Substitutions in a nanobody against a bacterial pterin diphosphokinase

The target is 2-amino-4-hydroxy-6-hydroxymethyldihydropteridine diphosphokinase from Bacillaceae, possibly one domain of it.

Target sequence: MKPRVFIALGANIPPKNHYLNEALRKLEADTSIKMIHQSSVYETAPVGYTDQDYFLNMVAEVETVYTPEELLTACQSIEQSLGRRRTIKNGPRTIDLDLLIYGNETVKTEQLTIPHPRMKERAFVLVPLAEIDASIEIDGKQVWEYVNKLSQEELADVRKRETD

Starting nanobody, the first template, numbered straight along the chain: EVQLVESGGGLVQAGGSLRLSCAASGSTFRSLIMRWYRQAPGKQRELVASIFFKGETDYVDSVKGRFTISRDNAENTLYLQMNSLKPEDTAVYYCWDFPLTSSGGGYWGQGTQVTVSS

In silico complex, binder last:
Amino acid sequence: MKPRVFIALGANIPPKNHYLNEALRKLEADTSIKMIHQSSVYETAPVGYTDQDYFLNMVAEVETVYTPEELLTACQSIEQSLGRRRTIKNGPRTIDLDLLIYGNETVKTEQLTIPHPRMKERAFVLVPLAEIDASIEIDGKQVWEYVNKLSQEELADVRKRETD
Amino acid sequence: EVQLVESGGGLVQAGGSLRLSCAASGSTFRSLIMRWYRQAPGKQRELVASIFFKGETDYVDSVKGRFTISRDNAENTLYLQMNSLKPEDTAVYYCWDFPLTSSGGGYWGQGTQVTVSS
Repeated sequence: MKPRVFIALGANIPPKNHYLNEALRKLEADTSIKMIHQSSVYETAPVGYTDQDYFLNMVAEVETVYTPEELLTACQSIEQSLGRRRTIKNGPRTIDLDLLIYGNETVKTEQLTIPHPRMKERAFVLVPLAEIDASIEIDGKQVWEYVNKLSQEELADVRKRETD
Repeated sequence: EVQLVESGGGLVQAGGSLRLSCAASGSTFRSLIMRWYRQAPGKQRELVASIFFKGETDYVDSVKGRFTISRDNAENTLYLQMNSLKPEDTAVYYCWDFPLTSSGGGYWGQGTQVTVSS
């Protein structure tokens, strides 16, 4: 059985929908990656930020022949191709791609930790992931169990965006 | 805007039952999760039960086996069946709905009082 793989996408530099869509297109264009499911796009407040900037967040489920490390490299290449905000030296990336889950594998290297170390506490990851499949297991518990531990305040920071 | 109206609270003898309802109006969207919370005098509001859009449920330990959360998707109504009520269940019960919309996350009802006499 091919491993189920989940990638979080986040964009906070306008035009945010453009960067999300380009990242999805580049993932699908890679012949070693097959897009299986996409969550809705959500507006979320950045962790530790005031109420003036929001991220767009979503999760994609893929299948791939890449190893976890090869997939990381592919995601980093996509991030690089979409660049950074040009007017600020070392400015924020236009898109972030984070590997969340790679089948049942546990990976702990300097560059990669899977399952993603902070996903179990992040509504902006858990809500889109639960939209795709709330029964996915992470460390012996299902995603909906982690969503159930989030406070109403944490959940309220994540709002589904209507499509264009 | 989503508005939530709870009903079904009241005074009941210990060991008795009540069924709470929470009707959502003005909404055409699908909720990811709905919850019941309760707040006793002088205490923090606490989670009682959750139900996900696919029907998965969870409960705080103190109500497991006594309370049942359910929803009617056609009526967009959330229920809490409360059996074997104890004086410790006395609280204002709040419905909370997390509809996936751009208008601001979760919505609270105004609450309904449940009083369990010994």

Structures and binding outcomes here are all computed estimates, and only experiments could confirm them.

Trp96 sits at the start of CDR3, the nanobody's third binding loop. The model cannot place the template reliably on the target, so what Trp96 touches is unknown. With Trp96 to Leu, is binding to the target tightened or loosened? Loosened, by the model's estimate, so the template stays as it is. The mutant has no reliable placement either, and no contact can explain the result. One inference is that Leu, smaller and not aromatic, offers the target less surface than Trp.

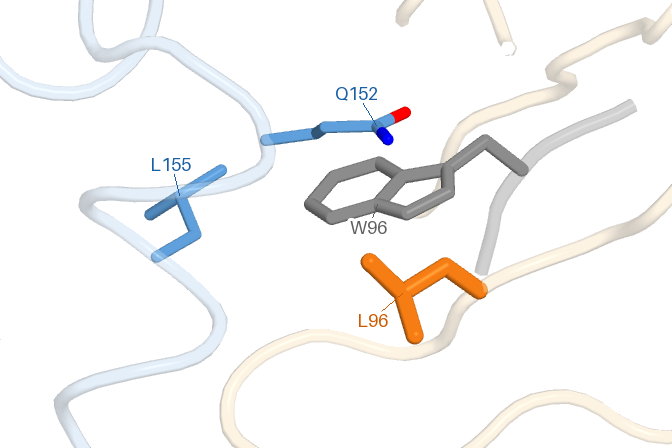
Close-up of Trp96 to Leu, with the old side chain in gray, the new one in orange and the target's Gln152 and Leu155 in blue. Each close-up shows one of several predicted models, with close polar atoms joined by dashes; a bond that most other predictions lack is treated as absent in the text.

Asp58 lies in CDR2, and its contacts are equally unresolved. How does the Asp58 to Met mutant compare with the template in predicted affinity for the target? It falls short, and Asp58 is kept. The mutant's placement is also unreliable, so the contacts are silent on the cause. What is certain is the change in chemistry: a negatively charged, polar side chain gives way to a greasy one, which can no longer offer charge or strong hydrogen bonds.

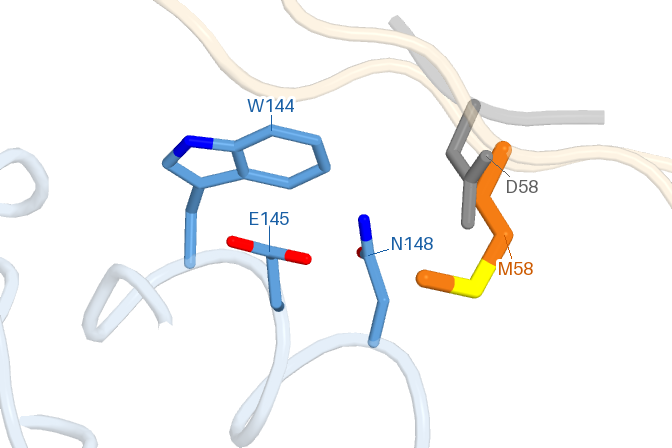
Close-up of Asp58 to Met, with the target's Trp144, Glu145 and Asn148.

Phe53 is also in CDR2, again with no dependable contacts to report. Is Phe53 to Arg tolerated without loss of predicted affinity? Yes, and the affinity is even expected to improve, so Arg53 enters the template. The model now finds a usable placement, with Arg53 lightly touching the target's Ala130 and Glu131. A likely reason is charge: Arg is positive and Glu131 is negative. The contact is slight, though, so it may not account for the whole gain.

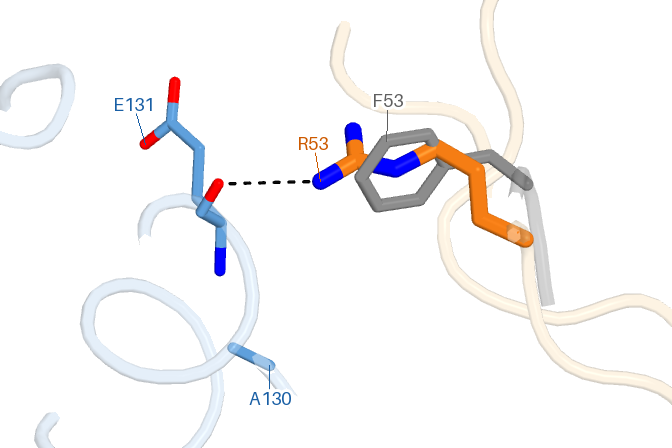
Close-up of Phe53 to Arg, with the target's Ala130 and Glu131.

The next mutant carries two substitutions, Thr57 to Ser in CDR2 and Trp96 to Tyr in CDR3. In the template, Thr57 only grazes the target's Trp144, while Trp96 lies against Gln152 and Leu155. Does the pair help or harm predicted binding? It harms it, and neither change is kept. The reliable placement disappears, so there are no new contacts to read. Tyr is aromatic like Trp but smaller, and may cover Gln152 and Leu155 less well. Because the two changes come together, the loss cannot be pinned on either one.

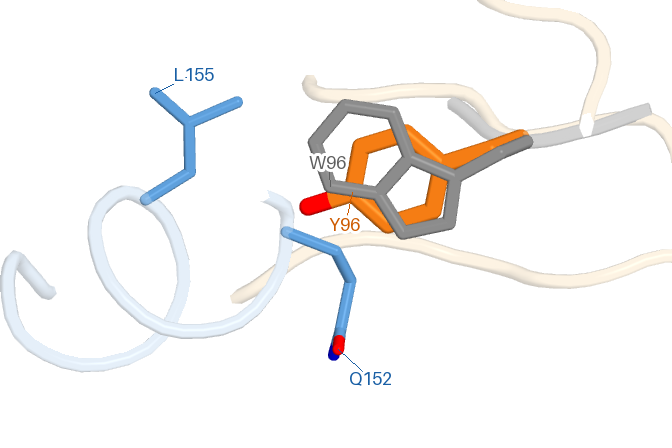
Close-up of Trp96 to Tyr, from the mutant that also carries Thr57 to Ser, with the target's Gln152 and Leu155.

Gly105, late in CDR3, makes light contact with the target's Ala156 and Arg159. With Gly105 to Lys, is predicted binding tightened or loosened? Loosened, it appears, and Gly105 stays. The mutant has no dependable placement, so the new side chain's surroundings are unknown. A plausible reason is that Lys brings a positive charge to a spot beside Arg159, which is positive too.

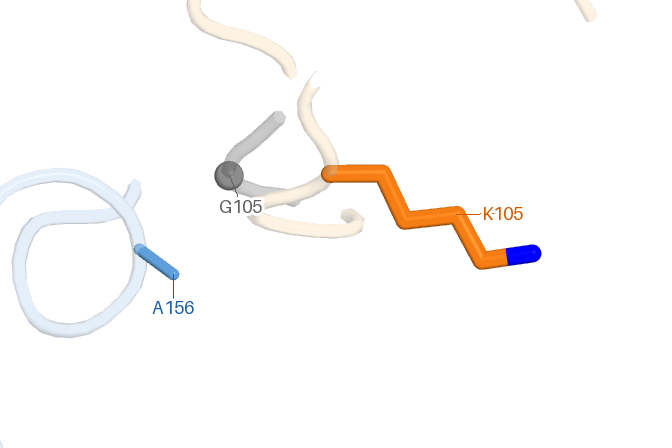
Close-up of Gly105 to Lys, with the target's Ala156.

Phe98, in CDR3, presses against two greasy target residues, Val127 and Leu155. How does the Phe98 to Ser mutant compare with the template in predicted affinity? It falls far short, and Phe98 is retained. No trustworthy placement survives. Ser is small and polar, so it probably cannot fill the space that the aromatic ring occupies against Val127 and Leu155.

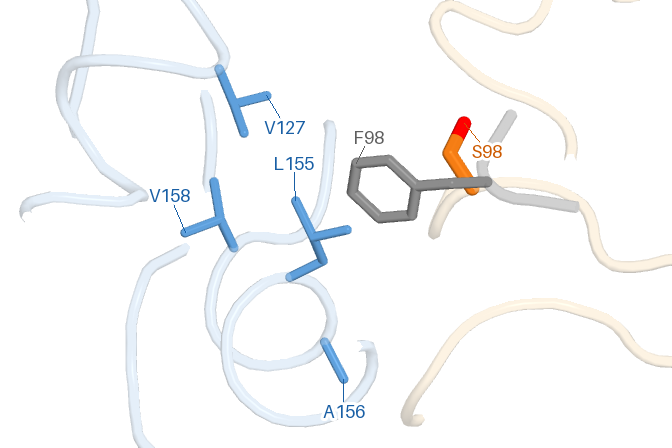
Close-up of Phe98 to Ser, with the target's Val127, Leu155, Ala156 and Val158.

The same residue can change more gently, since Tyr is Phe with a hydroxyl group added. Is Phe98 to Tyr tolerated without loss of predicted affinity? Yes, and the affinity is predicted to improve, so Tyr98 joins Arg53 in the template. Tyr98 keeps the contacts with Val127 and Leu155, and its side chain now hydrogen-bonds to the backbone of Leu155 and Val158. The likely reason is that the ring is preserved while the hydroxyl gains polar partners. Elsewhere, the binder's Arg35 and Ser102 each lose a hydrogen bond, so the gain is not free of cost.

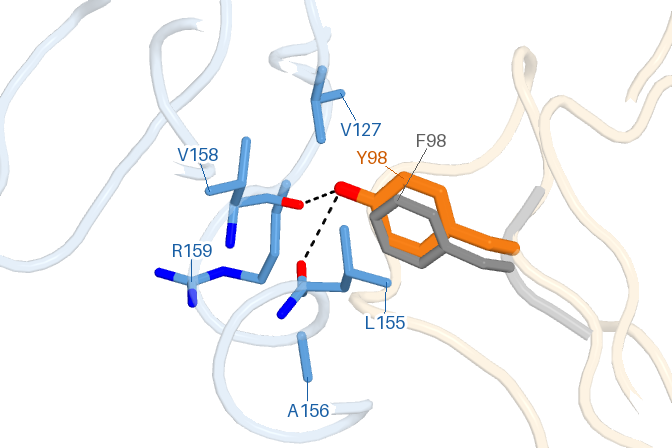
Close-up of Phe98 to Tyr, with the target's Val127, Leu155, Ala156, Val158 and Arg159.

Ile33, in CDR1, rests against the target's Val147 and Leu155. Does Ile33 to Leu help or harm predicted binding? Neither, really: the mutant comes out about level with the template, which keeps Ile33. Leu33 meets the same two residues more lightly, while the binder's Arg35, Leu100 and Ser102 pick up contacts elsewhere. Ile and Leu are alike in size and greasiness, which probably explains the small effect.

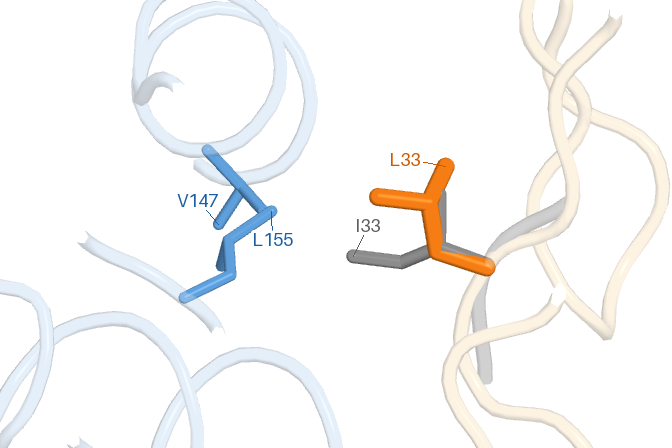
Close-up of Ile33 to Leu, with the target's Val147 and Leu155.

Thr57 now changes on its own, to Ala. In the template it still makes only a faint contact with Trp144. With Thr57 to Ala, is predicted binding tightened or loosened? Seemingly neither, and Thr57 stays. Ala57 keeps the faint contact with Trp144, although Arg53 of the binder loses a hydrogen bond to the backbone of Glu131. The Thr side chain seems to do little here, so trimming it costs little.

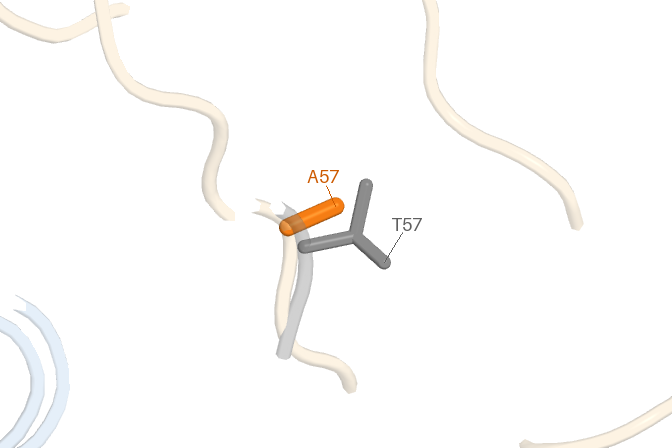
Close-up of Thr57 to Ala, where no target residue is close enough to be drawn.

Ser103, in CDR3, brushes Arg159, Lys160 and Glu162 of the target. How does the Ser103 to Gly mutant compare with the template in predicted affinity? It outperforms it, and Gly103 is carried forward with Arg53 and Tyr98. Gly103 still brushes Arg159 and Lys160 but no longer Glu162, which the neighboring Ser102 now contacts instead. Gly has no side chain and is more flexible, so the loop may settle more easily, though these small shifts hardly prove it.

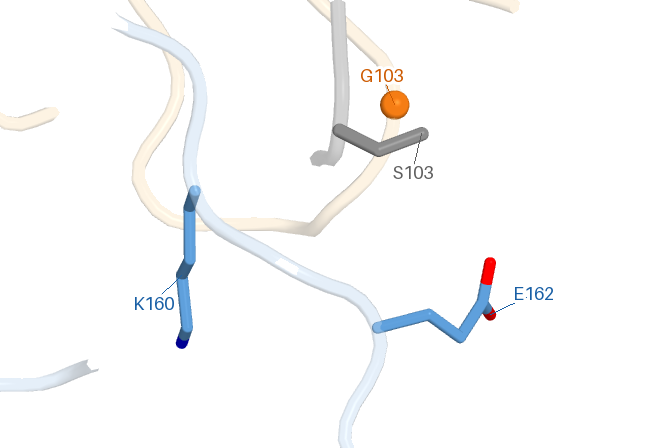
Close-up of Ser103 to Gly, with the target's Lys160 and Glu162.

Gly105 returns, this time facing an uncharged replacement. In the template it lightly meets Leu155, Ala156 and Arg159. Is Gly105 to Thr tolerated without loss of predicted affinity? Yes, with affinity essentially unchanged, and the template keeps Gly105. Thr105 makes fuller contact with Ala156 and Arg159, and the backbone of Gly103 gains a hydrogen bond with the backbone of Lys160. These extra contacts bring no predicted benefit, and they do not show why.

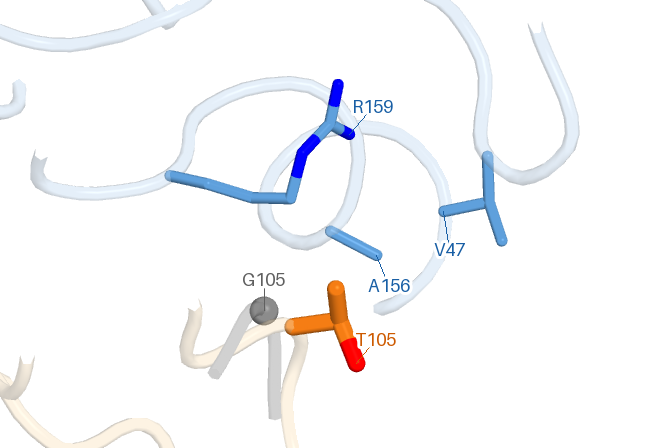
Close-up of Gly105 to Thr, with the target's Val47, Ala156 and Arg159.

Arg35, in CDR1, uses its side chain to hydrogen-bond to the backbone of the target's Val147 and Leu150. Does Arg35 to Val help or harm predicted binding? It harms it severely, and Arg35 stays. The model no longer finds a dependable placement. The probable reason is simple: the side chain of Val is greasy and cannot form hydrogen bonds, so both of those links are out of its reach.

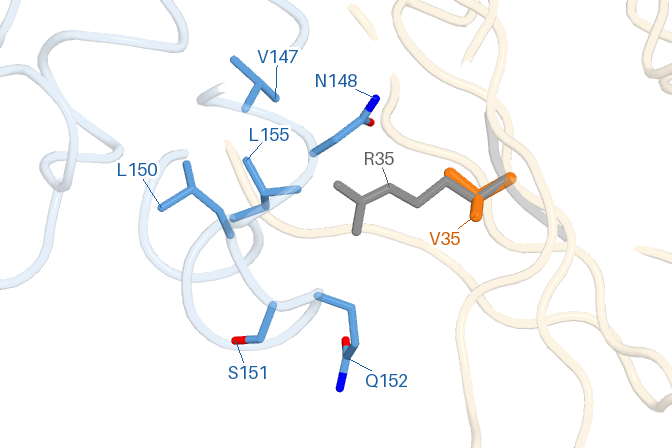
Close-up of Arg35 to Val, the variant laid onto the earlier design's pose, with the target's Val147, Asn148, Leu150, Ser151, Gln152 and Leu155.

Two substitutions come together next, Arg35 to Ser and Tyr98 to Asn. Arg35 holds the backbone of Val147 and Leu150, while Tyr98 lies on Val127 and Leu155 and hydrogen-bonds to the backbone of Leu155 and Val158. With both changed, is predicted binding tightened or loosened? Loosened, and by a wide margin, so both residues are restored. Again the placement is lost. Ser and Asn are polar but much smaller, so they may not reach or cover what Arg and Tyr do. The mutant cannot show how the damage divides between them.

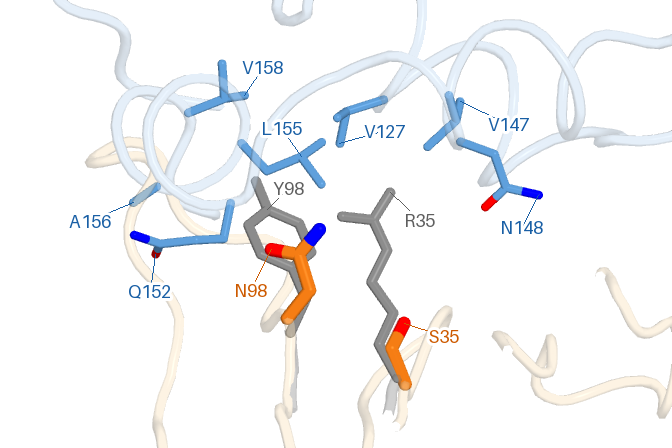
Close-up of Tyr98 to Asn and Arg35 to Ser, the variant laid onto the earlier design's pose, with target residues including Val127, Val147, Asn148, Leu155 and Val158.

Another pair falls in CDR2: Phe52 to His and Glu56 to Tyr. Phe52 lies against Trp144, Val147 and Asn148 of the target, and Glu56 against Trp144. How does this double mutant compare with the template in predicted affinity? It outperforms it, and both changes are carried forward. The side chain of His52 hydrogen-bonds to the backbone of Ala130 and sits against Ala134 and Trp144, while Tyr56 covers Ala134, Ser135 and Trp144. The binder's Ile33 and Ser50 also gain contact with Trp144, and Tyr37 with Gln152. Added aromatic surface from Tyr56 is a likely contributor, but this mutant alone cannot divide the credit.

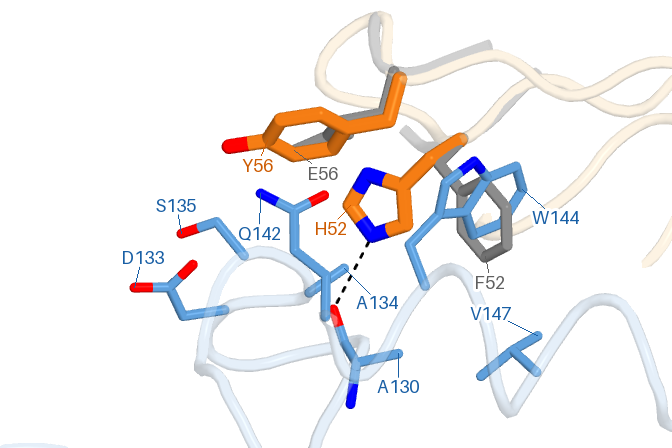
Close-up of Phe52 to His and Glu56 to Tyr, with target residues including Ala130, Ala134, Ser135 and Trp144.

Gly104, in CDR3, makes only a light contact with Arg159. Is Gly104 to Asn tolerated without loss of predicted affinity? No, much of the affinity is predicted to go, and Gly104 stays. Asn104 touches Arg159 just as lightly, and the one listed loss is a hydrogen bond from the backbone of Thr57 to Trp144. That seems too little to explain so large a drop. Perhaps the loop needs the small size of Gly here, but the contacts do not show it.

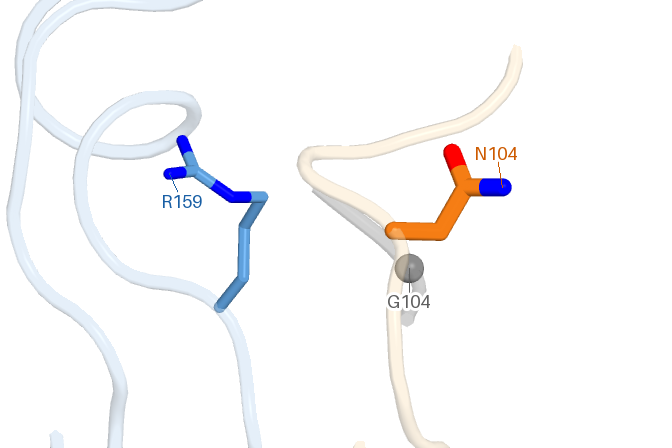
Close-up of Gly104 to Asn, with the target's Arg159.

Tyr56 is now put back to Glu, the starting residue, while His52 stays. In the template, Tyr56 rests on Ala134, Ser135 and Trp144. Does Tyr56 to Glu help or harm predicted binding? It harms it badly, so Tyr56 is kept. Glu56 touches only Trp144, and the contacts of Ile33 and Ser50 with Trp144 and of Tyr37 with Gln152 vanish as well. Glu lacks the broad aromatic ring, which probably matters beside Trp144. The result also shows that, with His52 present, the design depends on Tyr56.

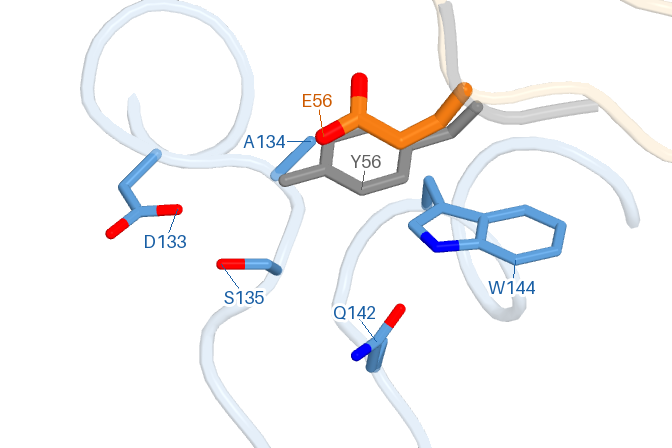
Close-up of Tyr56 to Glu, with the target's Asp133, Ala134, Ser135, Gln142 and Trp144.

Gly106, near the end of CDR3, has no steady contact with the target. With Gly106 to Val, is predicted binding tightened or loosened? Loosened, and heavily, so the template stands. The mutant loses its reliable placement. Since Gly106 touches little, lost contacts cannot be the explanation; the bulkier Val may disturb the shape of the loop, though this remains a guess.

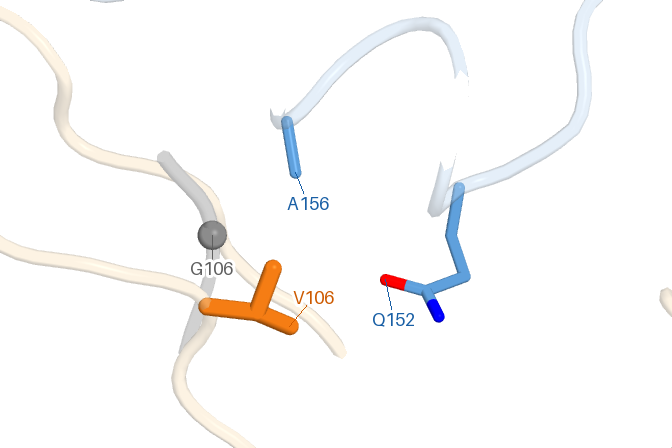
Close-up of Gly106 to Val, the variant laid onto the earlier design's pose, with the target's Gln152 and Ala156.

The best design overall is therefore the template holding Phe52 to His, Phe53 to Arg, Glu56 to Tyr, Phe98 to Tyr and Ser103 to Gly. Its predicted binding is far better than the starting nanobody's, and its modelled interface earns moderate confidence.

Final sequence: EVQLVESGGGLVQAGGSLRLSCAASGSTFRSLIMRWYRQAPGKQRELVASIHRKGYTDYVDSVKGRFTISRDNAENTLYLQMNSLKPEDTAVYYCWDYPLTSGGGGYWGQGTQVTVSS

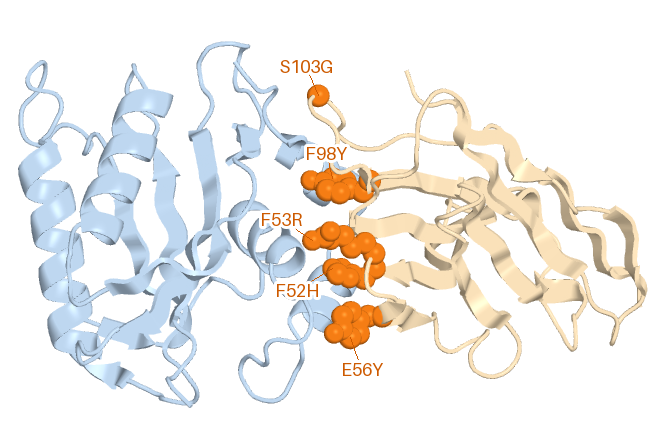
The whole final complex, with the target in pale blue, the binder in pale orange and the side chains that differ from the start as orange spheres.

What does this target want from a binder? The predictions favor aromatic side chains over its greasy and aromatic patches. Position 98 carries much of the interface against Val127 and Leu155: Tyr does better than Phe, and Ser does far worse. Position 96 faces Gln152 and Leu155 and favors Trp; Leu does worse, and so does Tyr, though only tested alongside a change at 57. Position 56 favors Tyr against Trp144, at least when His is at 52; the separate worth of His52 is untested.

Polar groups matter where the target's backbone is within reach. Arg35 appears essential, since Val in its place costs a great deal. Asp58, which hydrogen-bonds to Asn148 in the final model, is better kept than swapped for Met. Arg is preferred to Phe at 53, although its contacts are slight and absent from the final model's main ones.

In CDR3, the predictions favor Gly at 103, 104 and 106; avoid Asn at 104 and Val at 106. Position 105 accepts Thr but not Lys, so added positive charge near Arg159 is best avoided. Positions 33 and 57 are more forgiving, with Leu and Ala respectively making little difference in the templates where they are tried.